Mutating a helical minibinder against a PucR helix-turn-helix domain

A phenylalanine, with a leucine one helical turn away, marks the binding site on the C-terminal helix-turn-helix domain of a PucR protein from Fusobacterium. A 63-residue minibinder with two helices was varied against this target. All structures and binding outcomes here were predicted by computer, and none was measured.

Target sequence: MDLELLFLNLKKNAIENFKNKVLENISEKDFEEFSNILSVYEEENGSVIHAAEKLFMHKNTLQYKLNKIKRLSGYDPRNLKDFTILSLAFKLKNLE

Starting binder sequence: MTREEAMRIIRALIRQLLNLVQKLIHTDDEEEAEIYIEAIEALINEIEAIEDDMEEEEEEEED

Predicted starting complex, target first:
Amino acid sequence: MDLELLFLNLKKNAIENFKNKVLENISEKDFEEFSNILSVYEEENGSVIHAAEKLFMHKNTLQYKLNKIKRLSGYDPRNLKDFTILSLAFKLKNLE
Amino acid sequence: MTREEAMRIIRALIRQLLNLVQKLIHTDDEEEAEIYIEAIEALINEIEAIEDDMEEEEEEEED
Repeated sequence: MDLELLFLNLKKNAIENFKNKVLENISEKDFEEFSNILSVYEEENGSVIHAAEKLFMHKNTLQYKLNKIKRLSGYDPRNLKDFTILSLAFKLKNLE
Repeated sequence: MTREEAMRIIRALIRQLLNLVQKLIHTDDEEEAEIYIEAIEALINEIEAIEDDMEEEEEEEED
């Protein structure tokens, strides 16, 4: 195997490892719920109030669930850099 | 810019980032892979720049 193919495979493995690291403590049931929450939160441009309304829950309930995402993944959805990480990992998993 | 405005821009960049990451995962052509990696790095830099601009404006308004 030439060195260039080895580096390409290492980069592909790094992407997979990143995705798995973000998701490793998230059950399949929680993944489905969190994926919906993150999708609506994104649609509402990071507004907890508007996202909670669209999800048919109180804003305090949504904050609790966002805190749960942070606790289980290590990334806070309310932080833009962390949200980018979460969104990419969840979307990659959904496309499998 | 505001958090809402930053998120709106970042949504579009996340879509582009996802598309490039998928292309990188599925290519066996080294030259194509290098192009995708460079584009991914550029998008990450754009996202970071937007986040930095947003944080600077919030700090200035609080003072």

In the starting model, the binder's first helix lay across the target's Leu80, Phe83 and Leu88 and ran on toward Leu95, while its second helix reached the target's Lys11 and Lys81. Each design was made from the best so far, the incumbent, and compared with it. All mutations were in the binder.

The Arg3→Tyr + Leu17→Phe variant showed reduced predicted binding. In the first helix, Arg3 had hydrogen-bonded to the backbone of target Arg78, whereas the tyrosine lay against target Leu80. Phe17 pressed on target Leu88, which the leucine had only grazed, but binder Ile14 lost target Phe83 and Ser87. Neither mutation could be blamed alone.

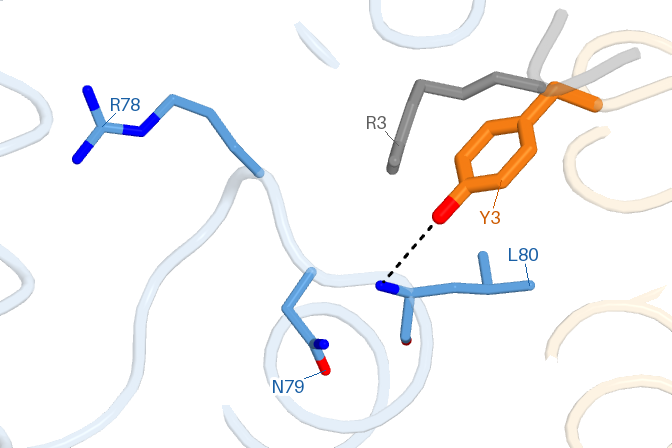
Arg3→Tyr beside target Arg78 and Leu80, with the old side chain in gray, the new one in orange and target residues in blue. These views use one predicted model apiece and draw its polar contacts as dashes; the discussion ignores those that don't recur across predictions.

Once Met7→Ile was introduced, the modelled interaction weakened greatly. The first-helix methionine had spanned the target's Asn45, Gly46, Leu80 and Phe83, and isoleucine kept only Asn45 and Leu80. Both are hydrophobic, but the shorter, β-branched isoleucine probably could not reach as far into this pocket.

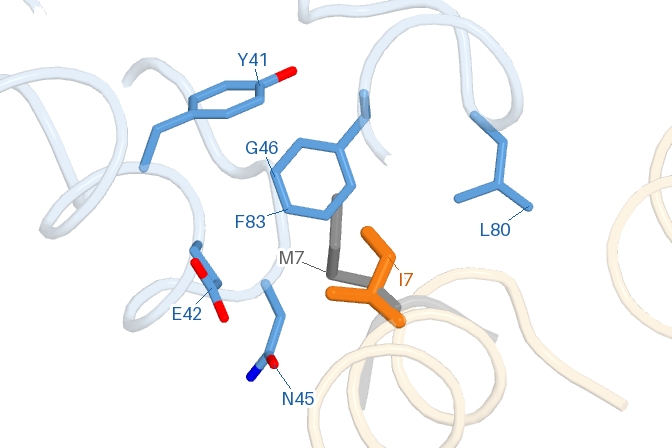
Met7→Ile among target Asn45, Gly46, Leu80 and Phe83.

With Ile14→Gly, predicted binding deteriorated sharply relative to the incumbent. Midway along the first helix, Ile14 had covered target Phe83, Thr84 and Ser87; the variant could not be placed reliably on the target. Glycine has no side chain to bury and favors helices poorly, and either defect could have mattered.

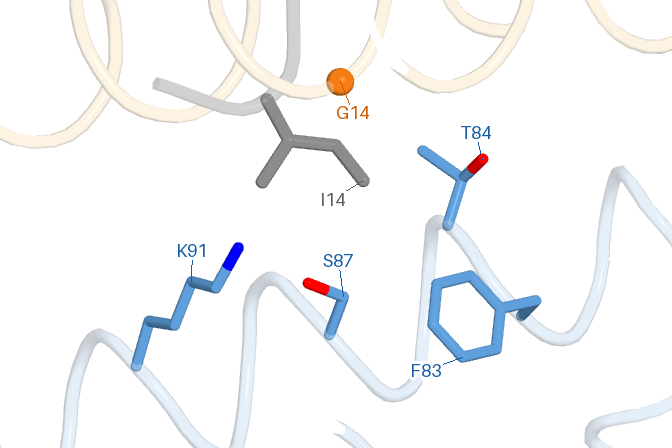
Ile14→Gly opposite target Phe83, Thr84 and Ser87.

The Met7→Phe + Met54→Leu variant showed essentially unchanged predicted binding. Phe7 kept the methionine's contacts and added target Tyr41, while in the second helix Leu54 largely gave up the hold that Met54 had on target Leu80. A gain may have offset a loss. The starting design remained the incumbent.

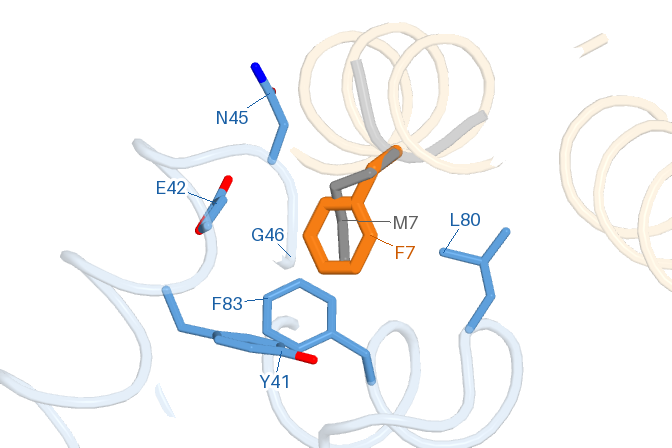
Met7→Phe among target Tyr41, Gly46, Leu80 and Phe83.

When Leu24→Met + Ile25→Val was introduced, the computed interaction stayed about the same. Both original residues, at the end of the first helix, had only brushed the target. Met24 rested on target Lys12 and Ile15, and the backbone of Val25 hydrogen-bonded to that lysine. Binder Ile14 and Val21 each lost some packing, however, and the pair was not kept.

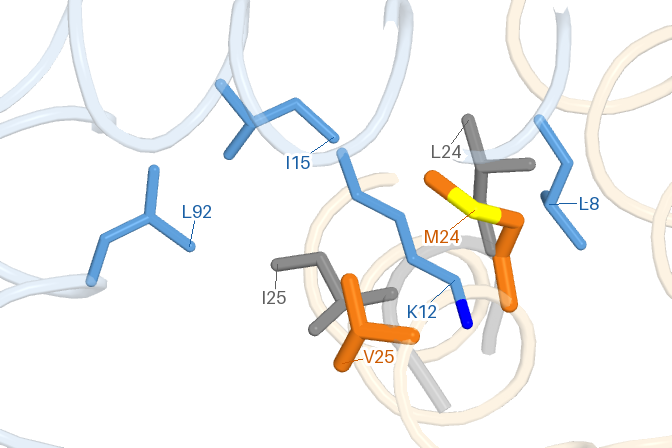
Leu24→Met + Ile25→Val near target Leu8, Lys12 and Ile15.

For Met7→His, predicted binding fell far below the incumbent's. The methionine's contacts around target Leu80 and Phe83 gave way to a complex with no dependable arrangement. Histidine offers a ring, as phenylalanine does, but its polar nitrogens are costly to bury without partners, which suggested that the pocket needed nonpolar bulk.

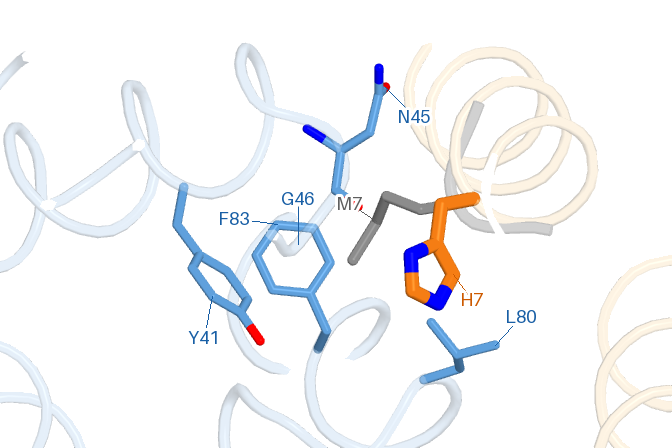
Met7→His, laid onto the earlier design's pose, near target Tyr41, Leu80 and Phe83.

The Arg3→Tyr + Met7→Phe variant showed improved predicted binding and became the incumbent. Tyr3 preserved the hydrogen bond to the backbone of target Arg78. Phe7 extended the methionine's contacts to target Tyr41 and Glu42, and binder Arg15 gained a salt bridge to that glutamate. The broad ring plausibly filled the pocket better, but each mutation had already appeared with another partner without benefit, so the credit belonged to the pair.

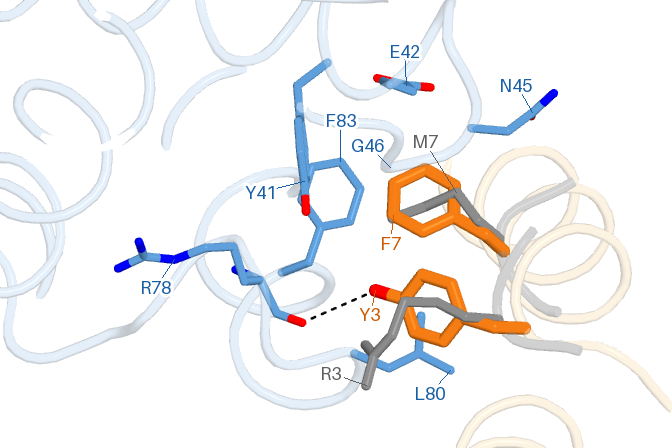
Arg3→Tyr + Met7→Phe with target Tyr41, Arg78, Leu80 and Phe83.

Once Leu17→Pro + Leu18→Arg was introduced, the modelled interaction weakened drastically. Leu17 had touched target Leu88, and Leu18 had lain against target Lys91, Leu92 and Leu95; the variant had no trustworthy bound position. Proline interrupts a helix's hydrogen bonding, and arginine would bring positive charge to leucines and a lysine. Either might have sufficed.

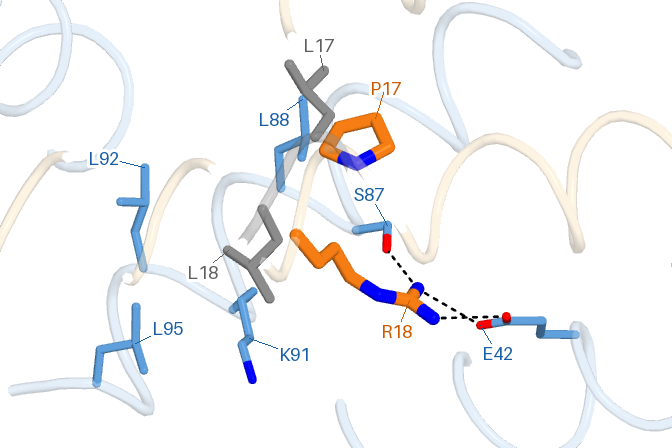
Leu17→Pro + Leu18→Arg facing target Leu88, Lys91, Leu92 and Leu95.

With Ala6→Met + Ile14→Gln, predicted binding deteriorated severely. Ala6, early in the first helix, had scarcely met target Leu80, whereas Ile14 had covered the target from Phe83 to Lys91. The model again found no convincing placement. A polar amide in that central position was the likelier cause, in keeping with the glycine result, though it was not tested alone.

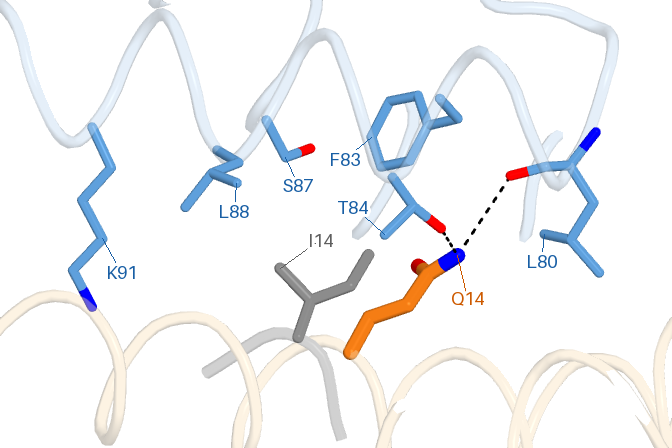
Ile14→Gln opposite target Phe83, Thr84, Ser87 and Leu88.

The Ala6→Arg variant showed reduced predicted binding. The alanine's faint contact with target Leu80 disappeared, and the arginine found no lasting partner. A leucine offers little to a charged side chain, but so small a change in contacts did not fully explain the loss.

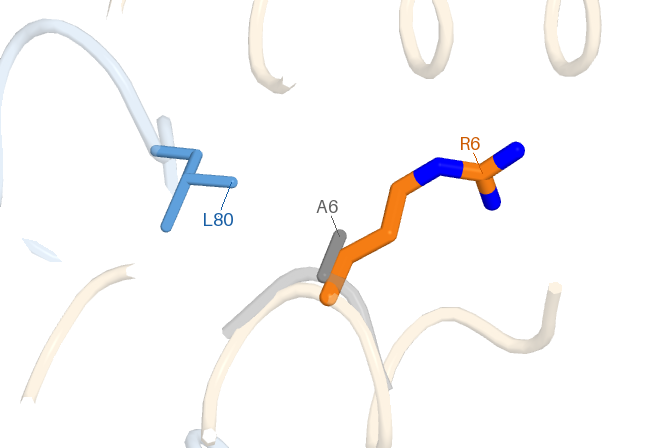
Ala6→Arg near target Leu80.

When Arg15→Ile + Asp28→Leu was introduced, the computed interaction weakened. Arg15 had formed a salt bridge with target Glu42, despite lying near target Lys91, and Asp28, in the loop between the helices, had formed one with target Lys12. Ile15 made no persistent contact and Leu28 only skimmed the surface. Binder Arg11 took up the bridge to Glu42 but lost hydrogen bonds. Charge pairs had apparently been traded for very little packing.

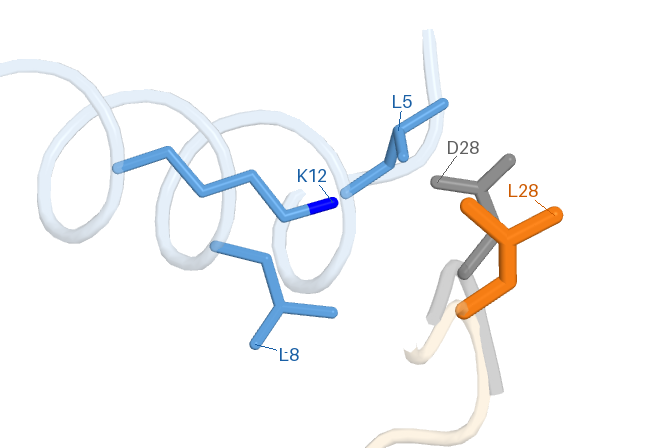
Asp28→Leu near target Leu5, Leu8 and Lys12.

For Leu18→Phe, predicted binding improved on the incumbent's, and the mutation was carried forward. The ring kept the leucine's contacts with target Lys91, Leu92 and Leu95 and also reached Leu88, which binder Ile14 and Leu17 released. A larger nonpolar face probably suited this patch of leucines and the hydrocarbon stem of the lysine.

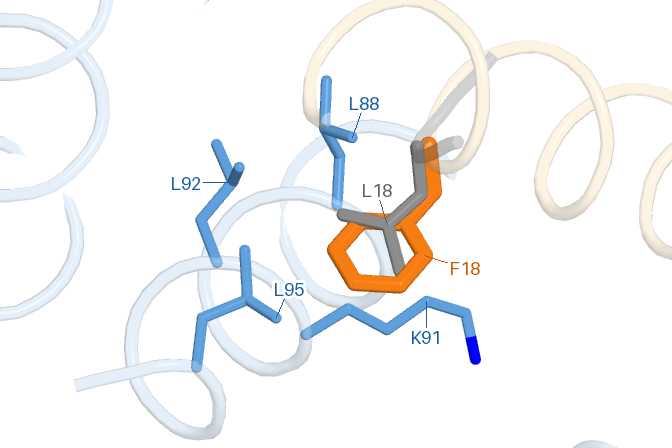
Leu18→Phe against target Leu88, Lys91, Leu92 and Leu95.

The Glu30→Ile + Ile47→Tyr variant showed weaker predicted binding. In the second helix, Glu30 had sat near the like-charged target Glu4 while hydrogen-bonding to the backbone of target Leu5; isoleucine instead made nonpolar contact with both and with Leu8. Tyr47 hydrogen-bonded to target Thr84, which Ile47 had hardly reached. However, binder Glu51 lost target Leu80 and Thr84, and binder Asp52 lost its salt bridge to target Lys81. The bulky tyrosine may have displaced them.

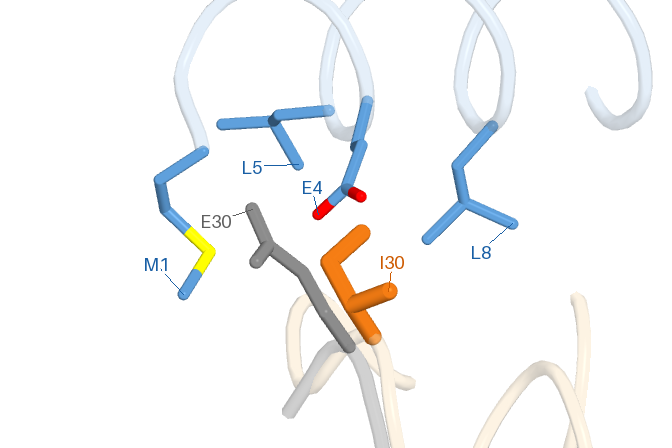
Glu30→Ile beside target Glu4, Leu5 and Leu8.

Once Leu24→Ile was introduced, the modelled interaction weakened markedly. Leu24 had lightly touched target Leu8, Lys12 and Ile15, and isoleucine grazed only Lys12. These faint contacts did not account for so large an effect. Since unbranched methionine had been tolerated here alongside Ile25→Val, branching close to the backbone may have been the difficulty.

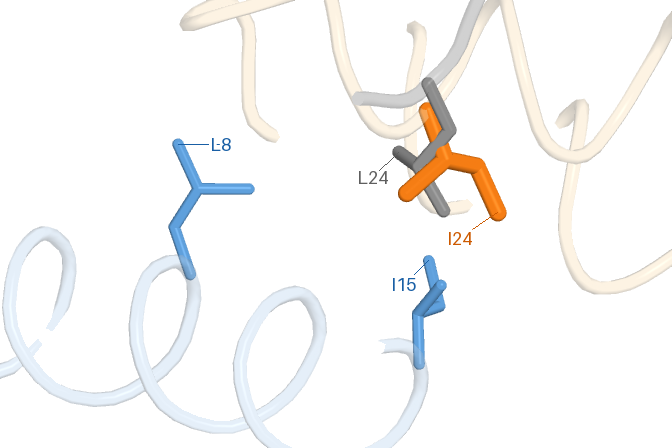
Leu24→Ile near target Leu8 and Ile15.

With Gln22→Met, predicted binding fell below the incumbent's. Both side chains lay against target Leu95 from the later part of the first helix. The contacts offered no explanation, but added hydrophobicity beside a leucine was evidently no guarantee of a gain.

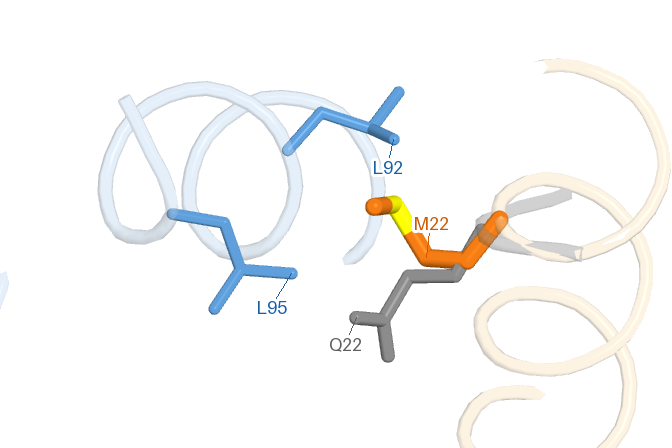
Gln22→Met near target Leu92 and Leu95.

The Ile47→Ser variant showed reduced predicted binding. The isoleucine's marginal contact with target Thr84 vanished. Farther away, binder Tyr3 gained contacts, while binder Arg15, Val21 and Thr27 lost theirs with target Glu42, Ile15 and Lys12, respectively. Such scattered changes, together with the tyrosine design, hinted that Ile47 helped position the helices.

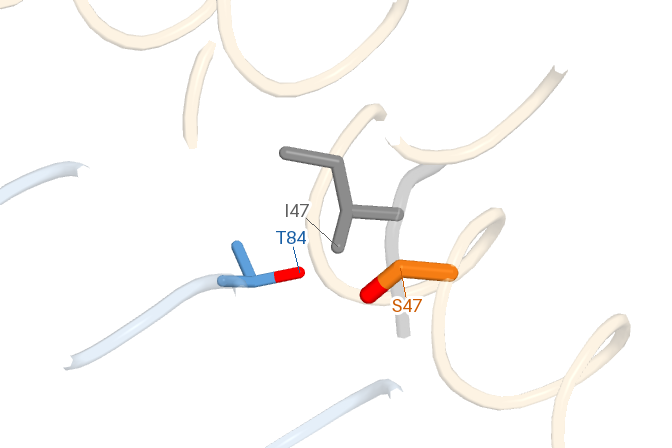
Ile47→Ser near target Thr84.

When Val21→Leu + Glu30→Val was introduced, the computed interaction strengthened, giving a new incumbent. Leu21 rested on target Ile15 as the valine had. Val30 still touched target Glu4, without the glutamate's like charge or its hydrogen bond to target Leu5. Binder Ile14 and Leu17 regained target Leu88 as Phe18 left it. Relieved repulsion may have helped, but Glu30→Ile had also removed that charge in a losing pair, and neither mutation was isolated.

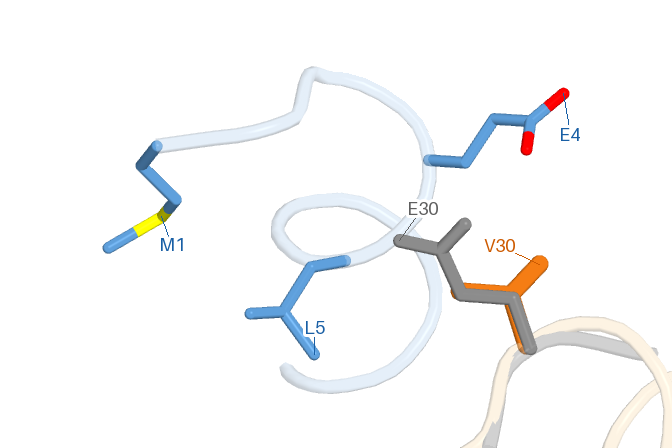
Glu30→Val beside target Glu4 and Leu5.

For Ile10→Val + Arg11→Lys, predicted binding remained about level with the incumbent's, and neither mutation was adopted. In the first helix, Val10 kept the isoleucine's contact with target Leu80. Lys11 retained the arginine's hydrogen bond to the backbone of target Glu42 and exchanged the one to Glu43 for one to Asn45. The conservative replacements seemed to do much the same work.

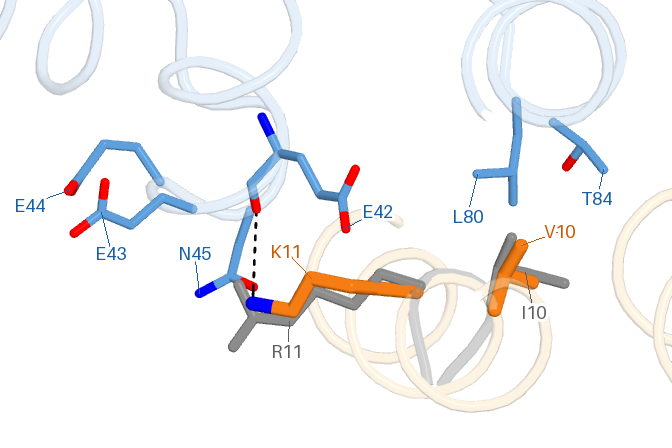
Ile10→Val + Arg11→Lys near target Glu42, Glu43, Asn45 and Leu80.

The Arg15→Glu + Gln22→Ala variant showed little change in predicted binding and was not retained. Position 15 lay between opposite charges on the target, so reversing its charge replaced a salt bridge to Glu42 with one to Lys91. Ala22 still touched target Leu95. The change of partner probably compensated in a way that isoleucine at position 15 could not.

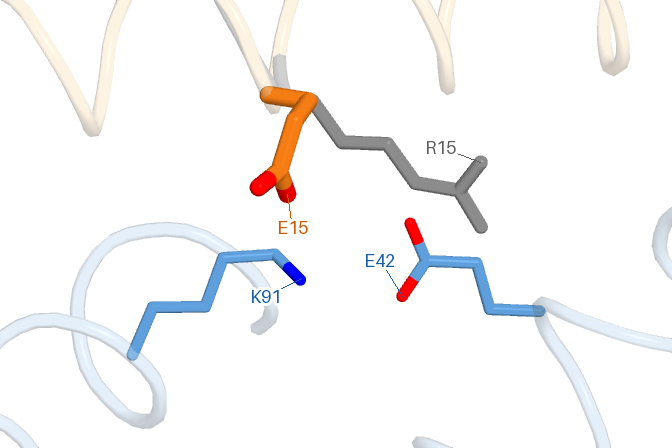
Arg15→Glu between target Glu42 and Lys91.

The best design overall carried Arg3→Tyr + Met7→Phe + Leu18→Phe + Val21→Leu + Glu30→Val. Its predicted binding was far better than that of the starting design, and its interface was modelled with confidence.

Final binder sequence: MTYEEAFRIIRALIRQLFNLLQKLIHTDDVEEAEIYIEAIEALINEIEAIEDDMEEEEEEEED

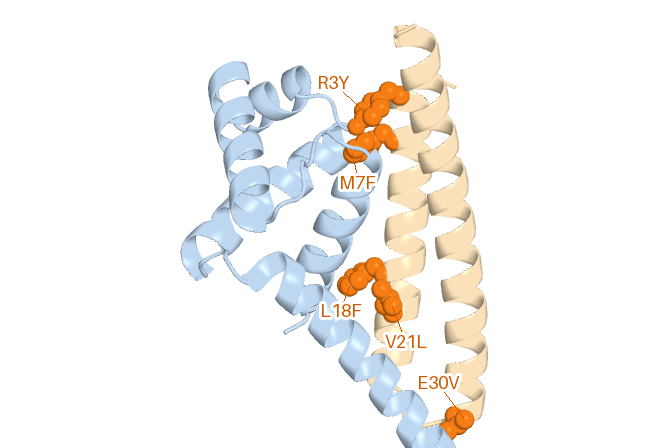
The final complex, with the target in pale blue, the binder in pale orange and side chains that differ from the start as orange spheres.

The predictions favored a hydrophobic stripe along the binder's first helix, carried by positions 7, 14 and 18. Position 7 needed a long or broad nonpolar side chain for the pocket lined by target Tyr41, Leu80 and Phe83, with phenylalanine in the best design. Position 14 was best left as isoleucine, over target Phe83 to Leu88, and position 18 preferred phenylalanine against target Lys91, Leu92 and Leu95. Tyr3, Leu21 and Val30 belonged to the favored binder, though each arrived as part of a pair.

Around that stripe, the models favored a basic hydrogen-bond donor at binder position 11 for the backbone of target Glu42, either charge at position 15, and acidic residues facing target Lys12 and Lys81. They argued against glycine, proline or polar replacements within the stripe, isoleucine at binder positions 7 and 24, arginine at 6, methionine at 22 and serine at 47, and against giving up salt bridges for nonpolar side chains that scarcely reach the target.